The target was an HPt domain-containing protein from unclassified Elusimicrobiota.

Target sequence: MKRIIRVDGELADIIPAYLAHRREELAQLPALLAAGDFDALRVIGHKMRGSGGGYGLDLLTEIGERMENSAKTKDKSALAAQAAELKEFLDNVEVQFVPDK

Starting minibinder sequence: DDDDEDEEDEERNEQAREMLIEAYKRVRRFLREAKSAGNPEAWARFKAEAMEKLREIYEDYEFYMDDDLESLFRIIKALIEKHQ

The two are predicted to dock like this:
Amino acid sequence: MKRIIRVDGELADIIPAYLAHRREELAQLPALLAAGDFDALRVIGHKMRGSGGGYGLDLLTEIGERMENSAKTKDKSALAAQAAELKEFLDNVEVQFVPDK
Amino acid sequence: DDDDEDEEDEERNEQAREMLIEAYKRVRRFLREAKSAGNPEAWARFKAEAMEKLREIYEDYEFYMDDDLESLFRIIKALIEKHQ
Repeated sequence: MKRIIRVDGELADIIPAYLAHRREELAQLPALLAAGDFDALRVIGHKMRGSGGGYGLDLLTEIGERMENSAKTKDKSALAAQAAELKEFLDNVEVQFVPDK
Repeated sequence: DDDDEDEEDEERNEQAREMLIEAYKRVRRFLREAKSAGNPEAWARFKAEAMEKLREIYEDYEFYMDDDLESLFRIIKALIEKHQ
């Protein structure tokens, strides 16, 4: 299902690179979960929580917050669900830039 | 106490991100205005100032940079250099 995100057109040059890095992190999540590397998962979650707002991607901020909290409690099941949620978002996101004139 | 370094590193990373996004927006704004004005000398001065600011940010936050910030730094630099 497409997820249309409308962002400020000024961000057009930096949004694709930001999303590409999130996709690289997504690819690492299965190995991190299997290893039980909750500190690495916490760091990924915290980074996403702290960065999403600057790019106008509030859903990433929300997912990041939940991942950070779940990693602190070592909740593998929650982290797996959040990884799946992140995958769904990144696979289906369509960014539409609002012209600034 | 032992975790204070990690929190400080994360805070400095967030500060660097804010400064780089703001630098990016300033470059975009200037390019939009400079297209209208067509002043080569103003452009040359802006490029020098923007490059110096970018260098200062990198020097201040070098040890707190991550892949996002490195990409942002390179995007800003390329944007400045693209418009000669």

All structures and outcomes here were predicted by computation, and none was checked by experiment.

The first design replaced Y with F at position 24, in the binder's first helix, and ranked lower than the start. Y24 had hydrogen-bonded to the backbone of target E10 and D13 while packing against E10, L11, D13 and I14. F24 kept most of that packing but lost the bonds and its contact with E10. Since the residues differ only by a hydroxyl, that group probably helped secure the ring.

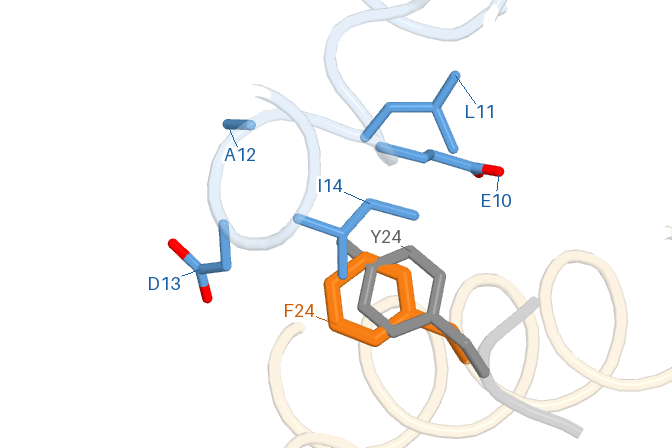
Y to F at binder position 24 beside target E10 through I14, with the old side chain gray, the new one orange and target residues blue. Dashes in these pictures mark polar contacts in a single prediction; only those that persist from model to model count as bonds in the text.

Changing D to E at position 68, in the binder's third helix, lowered the ranking. D68 had rested against target Y18, H21 and K47, forming salt bridges with R22 and K47. E68 retained H21 and R22, lost Y18 and K47, and lay near the like charge of target E25. The charge was unchanged, so the extra length was the likely problem.

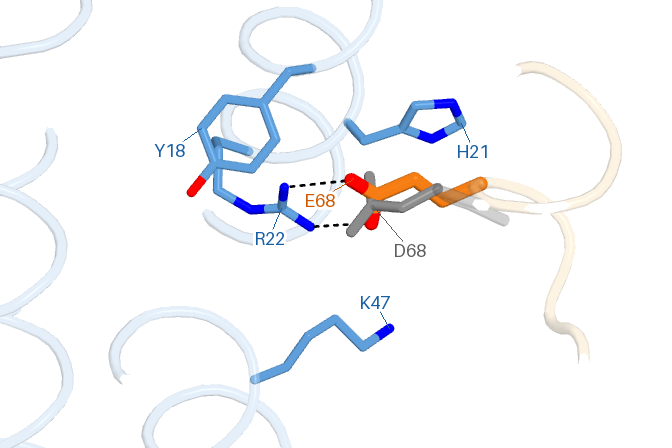
D to E at binder position 68, with target Y18, H21, R22 and K47.

With Y to R at position 24, the design ranked far lower. No reliable binding arrangement was predicted, leaving no new contacts to inspect. Arginine can donate hydrogen bonds, but its flexible, charged chain may have been a poor substitute for a ring lying against target L11 and I14.

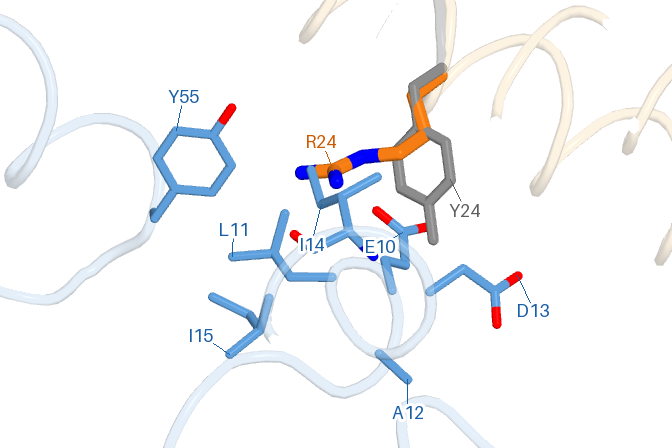
Y to R at binder position 24, overlaid on the earlier pose, with target E10 through I15 and Y55.

Next came L to F at position 72, in the third helix, which ranked far lower. L72 had packed against target I14, whereas the F72 binder could not be placed with confidence. Both side chains are hydrophobic, so the larger, more rigid ring may simply not have fitted.

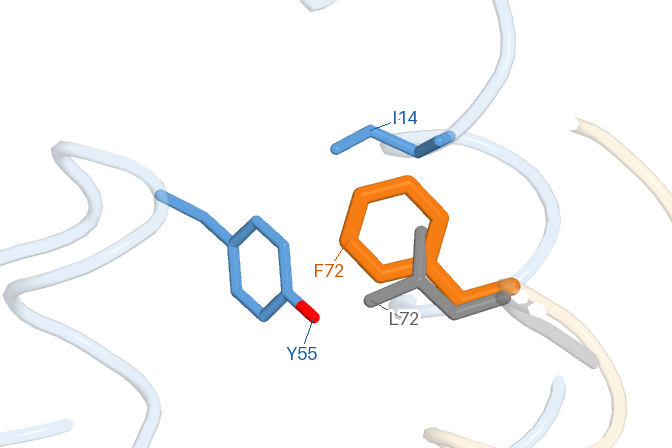
L to F at binder position 72, with target I14 and Y55.

A design with Y to Q at position 24 fell far down the ranking. Its position on the target was uncertain. Glutamine offers hydrogen-bonding groups but little nonpolar surface, which suggested that polarity alone could not stand in for tyrosine.

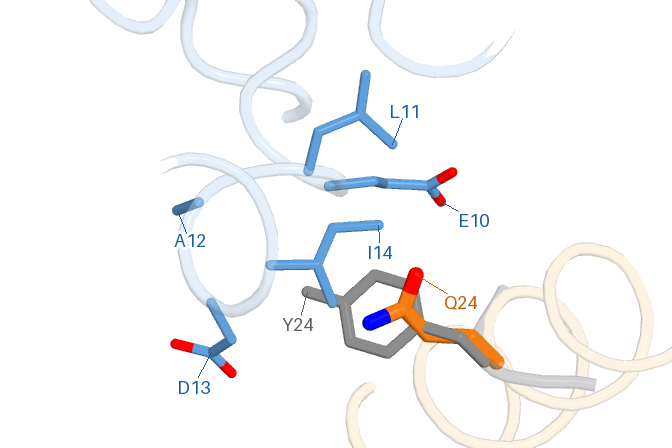
Y to Q at binder position 24, overlaid on the earlier pose, with target E10 through I14.

Two replacements together, R to Q at position 32 and D to S at position 67, left the ranking about the same. In the first helix, Q32 gave up the salt bridges from R32 to target E10 and D100. In the third, S67 kept a backbone hydrogen bond to target H21 but lost the other H21 contacts and a salt bridge to K47. It also removed a negative charge near target E24 and E25, so losses and relief may have cancelled. The start remained the best design so far.

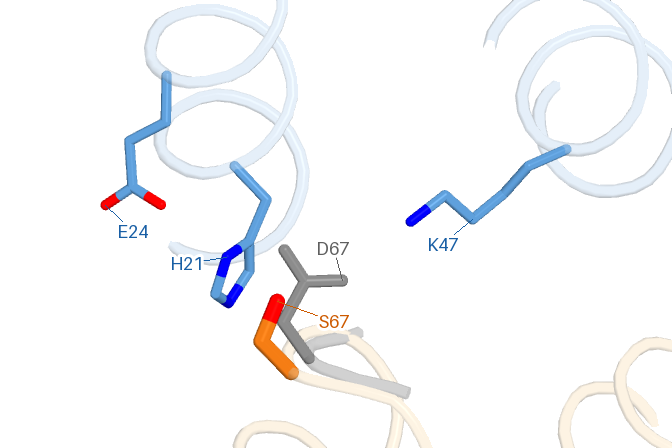
D to S at binder position 67, with target H21, E24 and K47.

The following design combined E to L at position 10 with R to V at position 28, both in the first helix, and ranked higher. Binder E10 had made a salt bridge to target R42 and both hydrogen-bonded to and packed against H46; L10 instead packed against H46 and K47. R28 had formed a salt bridge with target D13 and a hydrogen bond to the backbone of target E10, while V28 kept only the packing against that glutamate. Nonpolar contact may have served better than exposed charge pairs, which compete with water, but neither replacement could be credited alone. Both were carried forward.

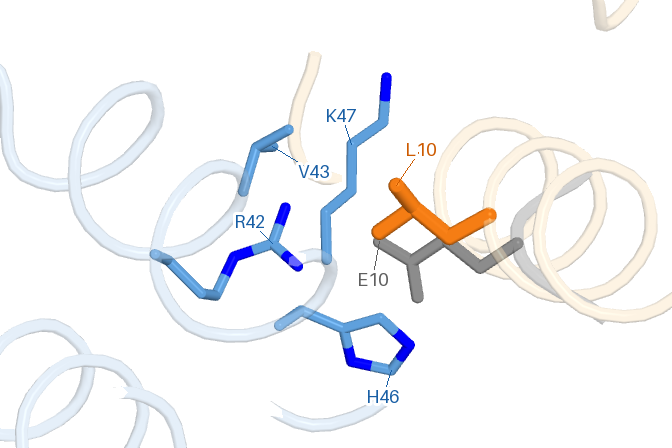
E to L at binder position 10, with target R42, V43, H46 and K47.

On that background, E to D at position 14 raised the ranking again. This first-helix residue hydrogen-bonded to target H46 both before and after, while nearby binder K25 took over from R29 in packing against target E10. The contacts did not clearly explain the gain, though a shorter side chain might hold the same bond with less loss of freedom. This became the best design so far.

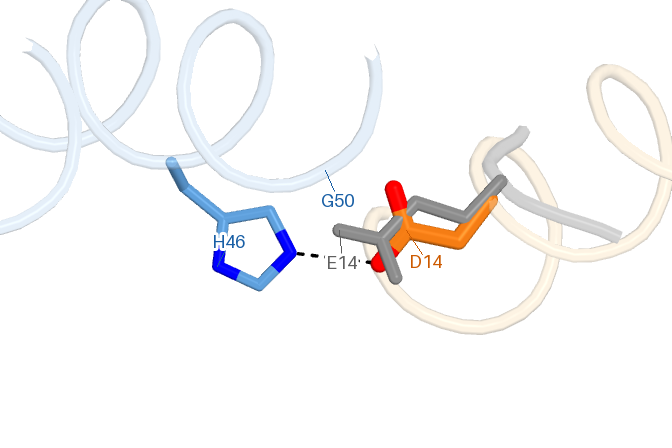
E to D at binder position 14, with target H46 and G50.

Y to F at position 24, now made in the updated binder, ranked lower. The ring still lay against target L11, D13 and I14, but the backbone hydrogen bonds and its packing on target E10 disappeared. A new salt bridge from binder R32 to target E10 evidently did not compensate. The hydroxyl thus seemed to matter in both backgrounds.

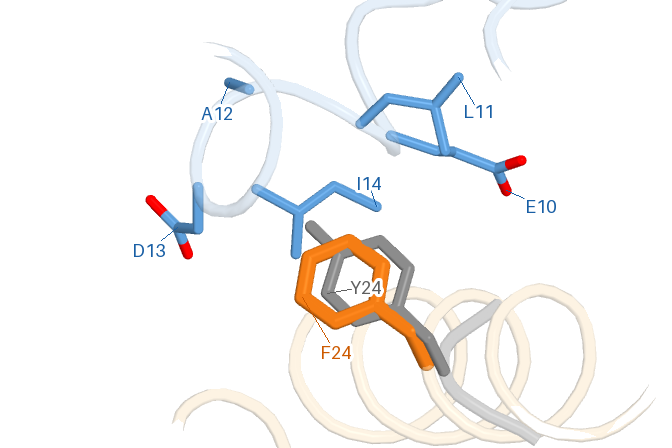
Y to F at binder position 24, with target E10 through I14.

The ranking hardly moved with D to Q at position 6, early in the first helix. D6 had formed a salt bridge with target R42, and Q6 hydrogen-bonded to both D39 and R42. A neutral amide can partner either charge, so this looked like an even trade. It was not kept.

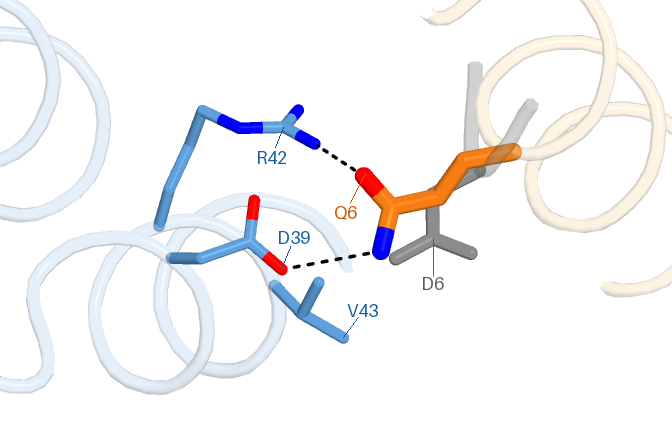
D to Q at binder position 6, with target D39, R42 and V43.

Pairing Y to D at position 24 with L to F at position 72 gave a design that ranked far lower. The binder adopted a different pose. D24 hydrogen-bonded to the backbone of target G53, away from the tyrosine's site, and F72 packed against G50 and S51 instead of I14. Both original residues had touched target I14, so disturbing that patch plausibly displaced the binder, although their shares could not be separated.

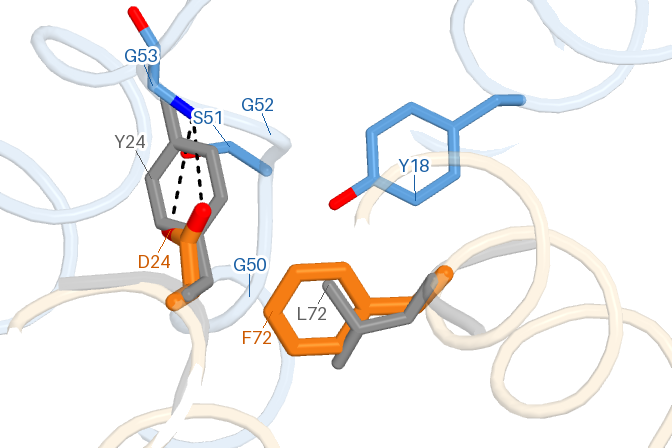
Y to D at binder position 24 and L to F at 72, with the old binder overlaid on the new pose, near target Y18 and G50 through G53.

After D to Q at position 66, in the loop before the third helix, the design ranked far lower. D66 had formed a salt bridge with target K47, whereas Q66 found no lasting partner. The neighboring acids shifted too, with binder D67 taking over from D68 in pairing with target R22. The negative charge at 66 may therefore have both held K47 and positioned this acidic stretch.

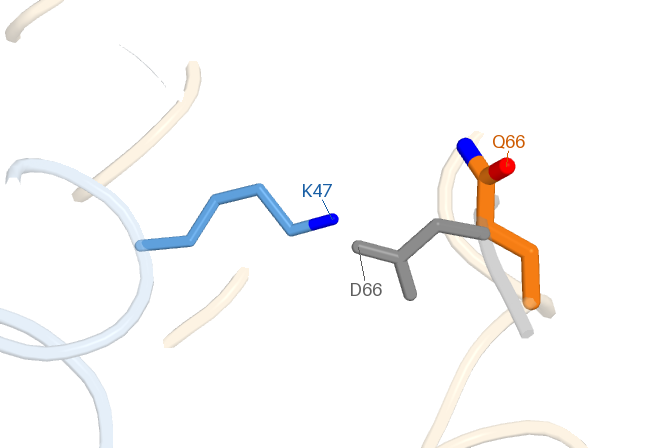
D to Q at binder position 66, with target K47.

A lower ranking followed R to Y at position 32. The salt bridge from R32 to target D100 was lost, and Y32 made no stable contact with the target. Yet the earlier design containing Q32 had lost that bridge without falling. Its accompanying replacement may have masked a cost, or tyrosine may have been less suitable here than glutamine.

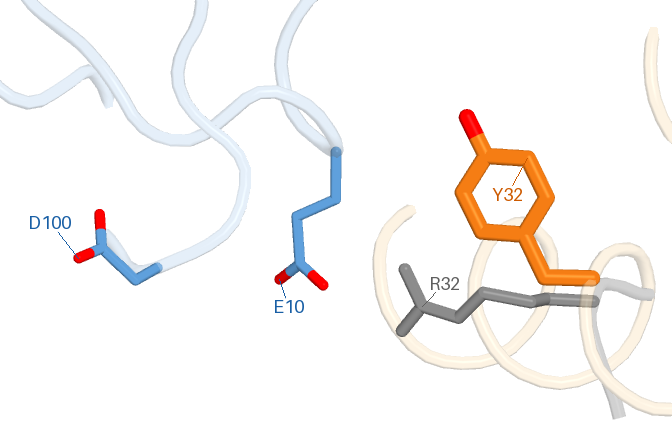
R to Y at binder position 32, with target E10 and D100.

Exchanging I for L at position 21, in the first helix, produced a higher-ranking design. Both residues packed against target G54 and Y55, so the contacts alone did not account for the difference. Leucine branches farther from the backbone and generally favors helices more than isoleucine, and either property could have helped. L21 was retained in the best design so far.

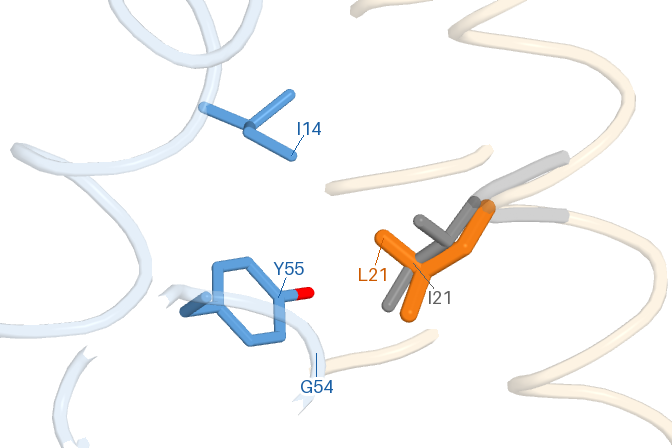
I to L at binder position 21, with target I14, G54 and Y55.

With E to R at position 8, the design ranked about level. Neither side chain at this first-helix position made a consistent target contact, which probably explained why reversing the charge mattered so little. The salt bridge between binder D6 and target R42 disappeared without evident cost. E8 stayed.

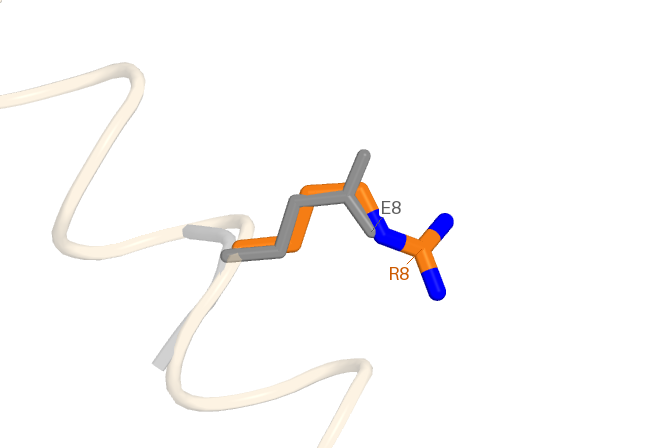
E to R at binder position 8, with no target residue close enough to draw.

The replacement of S with N at position 71, in the third helix, ranked lower. S71 had hydrogen-bonded to target H21, but N71 only grazed A17 and H21. Although binder D68 gained a hydrogen bond to that histidine, the small serine hydroxyl seemed better placed to reach it than the longer amide.

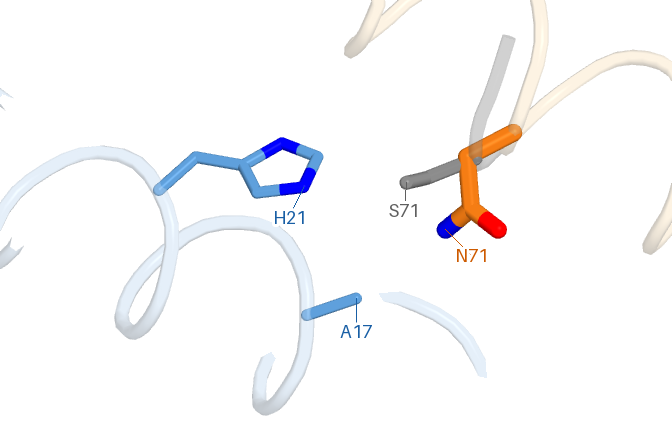
S to N at binder position 71, with target A17 and H21.

Y to K at position 24 sent the design far lower in the ranking. K24 hydrogen-bonded to the backbone of target E10, formed a salt bridge with D13 and packed against I14. However, it lost the bond to the D13 backbone and the packing on E10, L11 and D13, while binder L21 lost contact with target G54. An attractive charge pair apparently could not make up for the broad face of the ring.

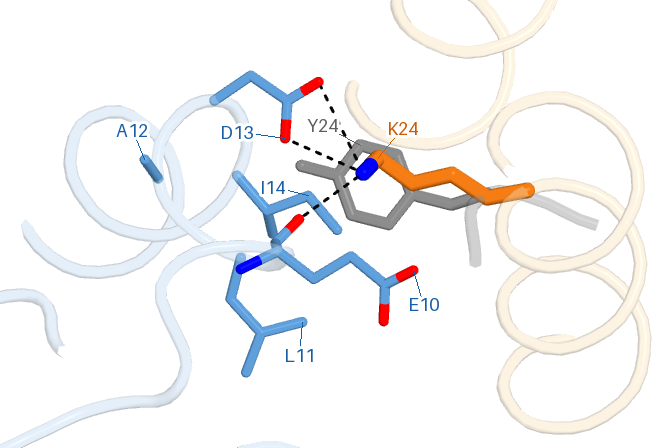
Y to K at binder position 24, with target E10 through I14.

The best design overall carried E to L at position 10, E to D at position 14, I to L at position 21 and R to V at position 28. It ranked far higher than the start, with a confidently predicted interface.

Final sequence: DDDDEDEEDLERNDQAREMLLEAYKRVVRFLREAKSAGNPEAWARFKAEAMEKLREIYEDYEFYMDDDLESLFRIIKALIEKHQ

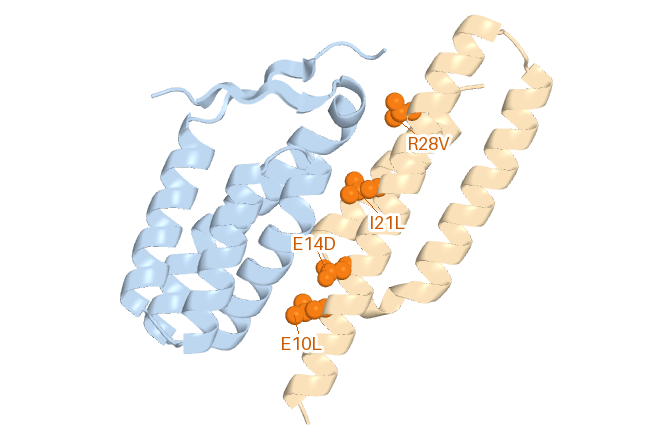
The final complex, with the target pale blue, the binder pale orange and side chains that differ from the start as orange spheres.

Taken together, the predictions favored tyrosine at binder position 24, its ring against target L11 and I14 and its hydroxyl available to the backbone of E10 and D13. Around it they favored aliphatic side chains: L21 against target G54 and Y55, and L72, alongside I75, against target I14. The combination of binder L10 on target H46 and K47 with V28 on target E10 was preferred to the original charged residues.

Among polar contacts, the predictions favored short side chains: binder D14 for target H46, D66 for K47, D68 for R22 and S71 for H21. Arginine at binder position 32, facing target D100, was preferred to tyrosine, while positions 6 and 8 tolerated the replacements tried. The changes to avoid were removing the ring or hydroxyl at 24, introducing phenylalanine at 72, exchanging the acid at 66 for glutamine, and lengthening the side chains at 68 or 71.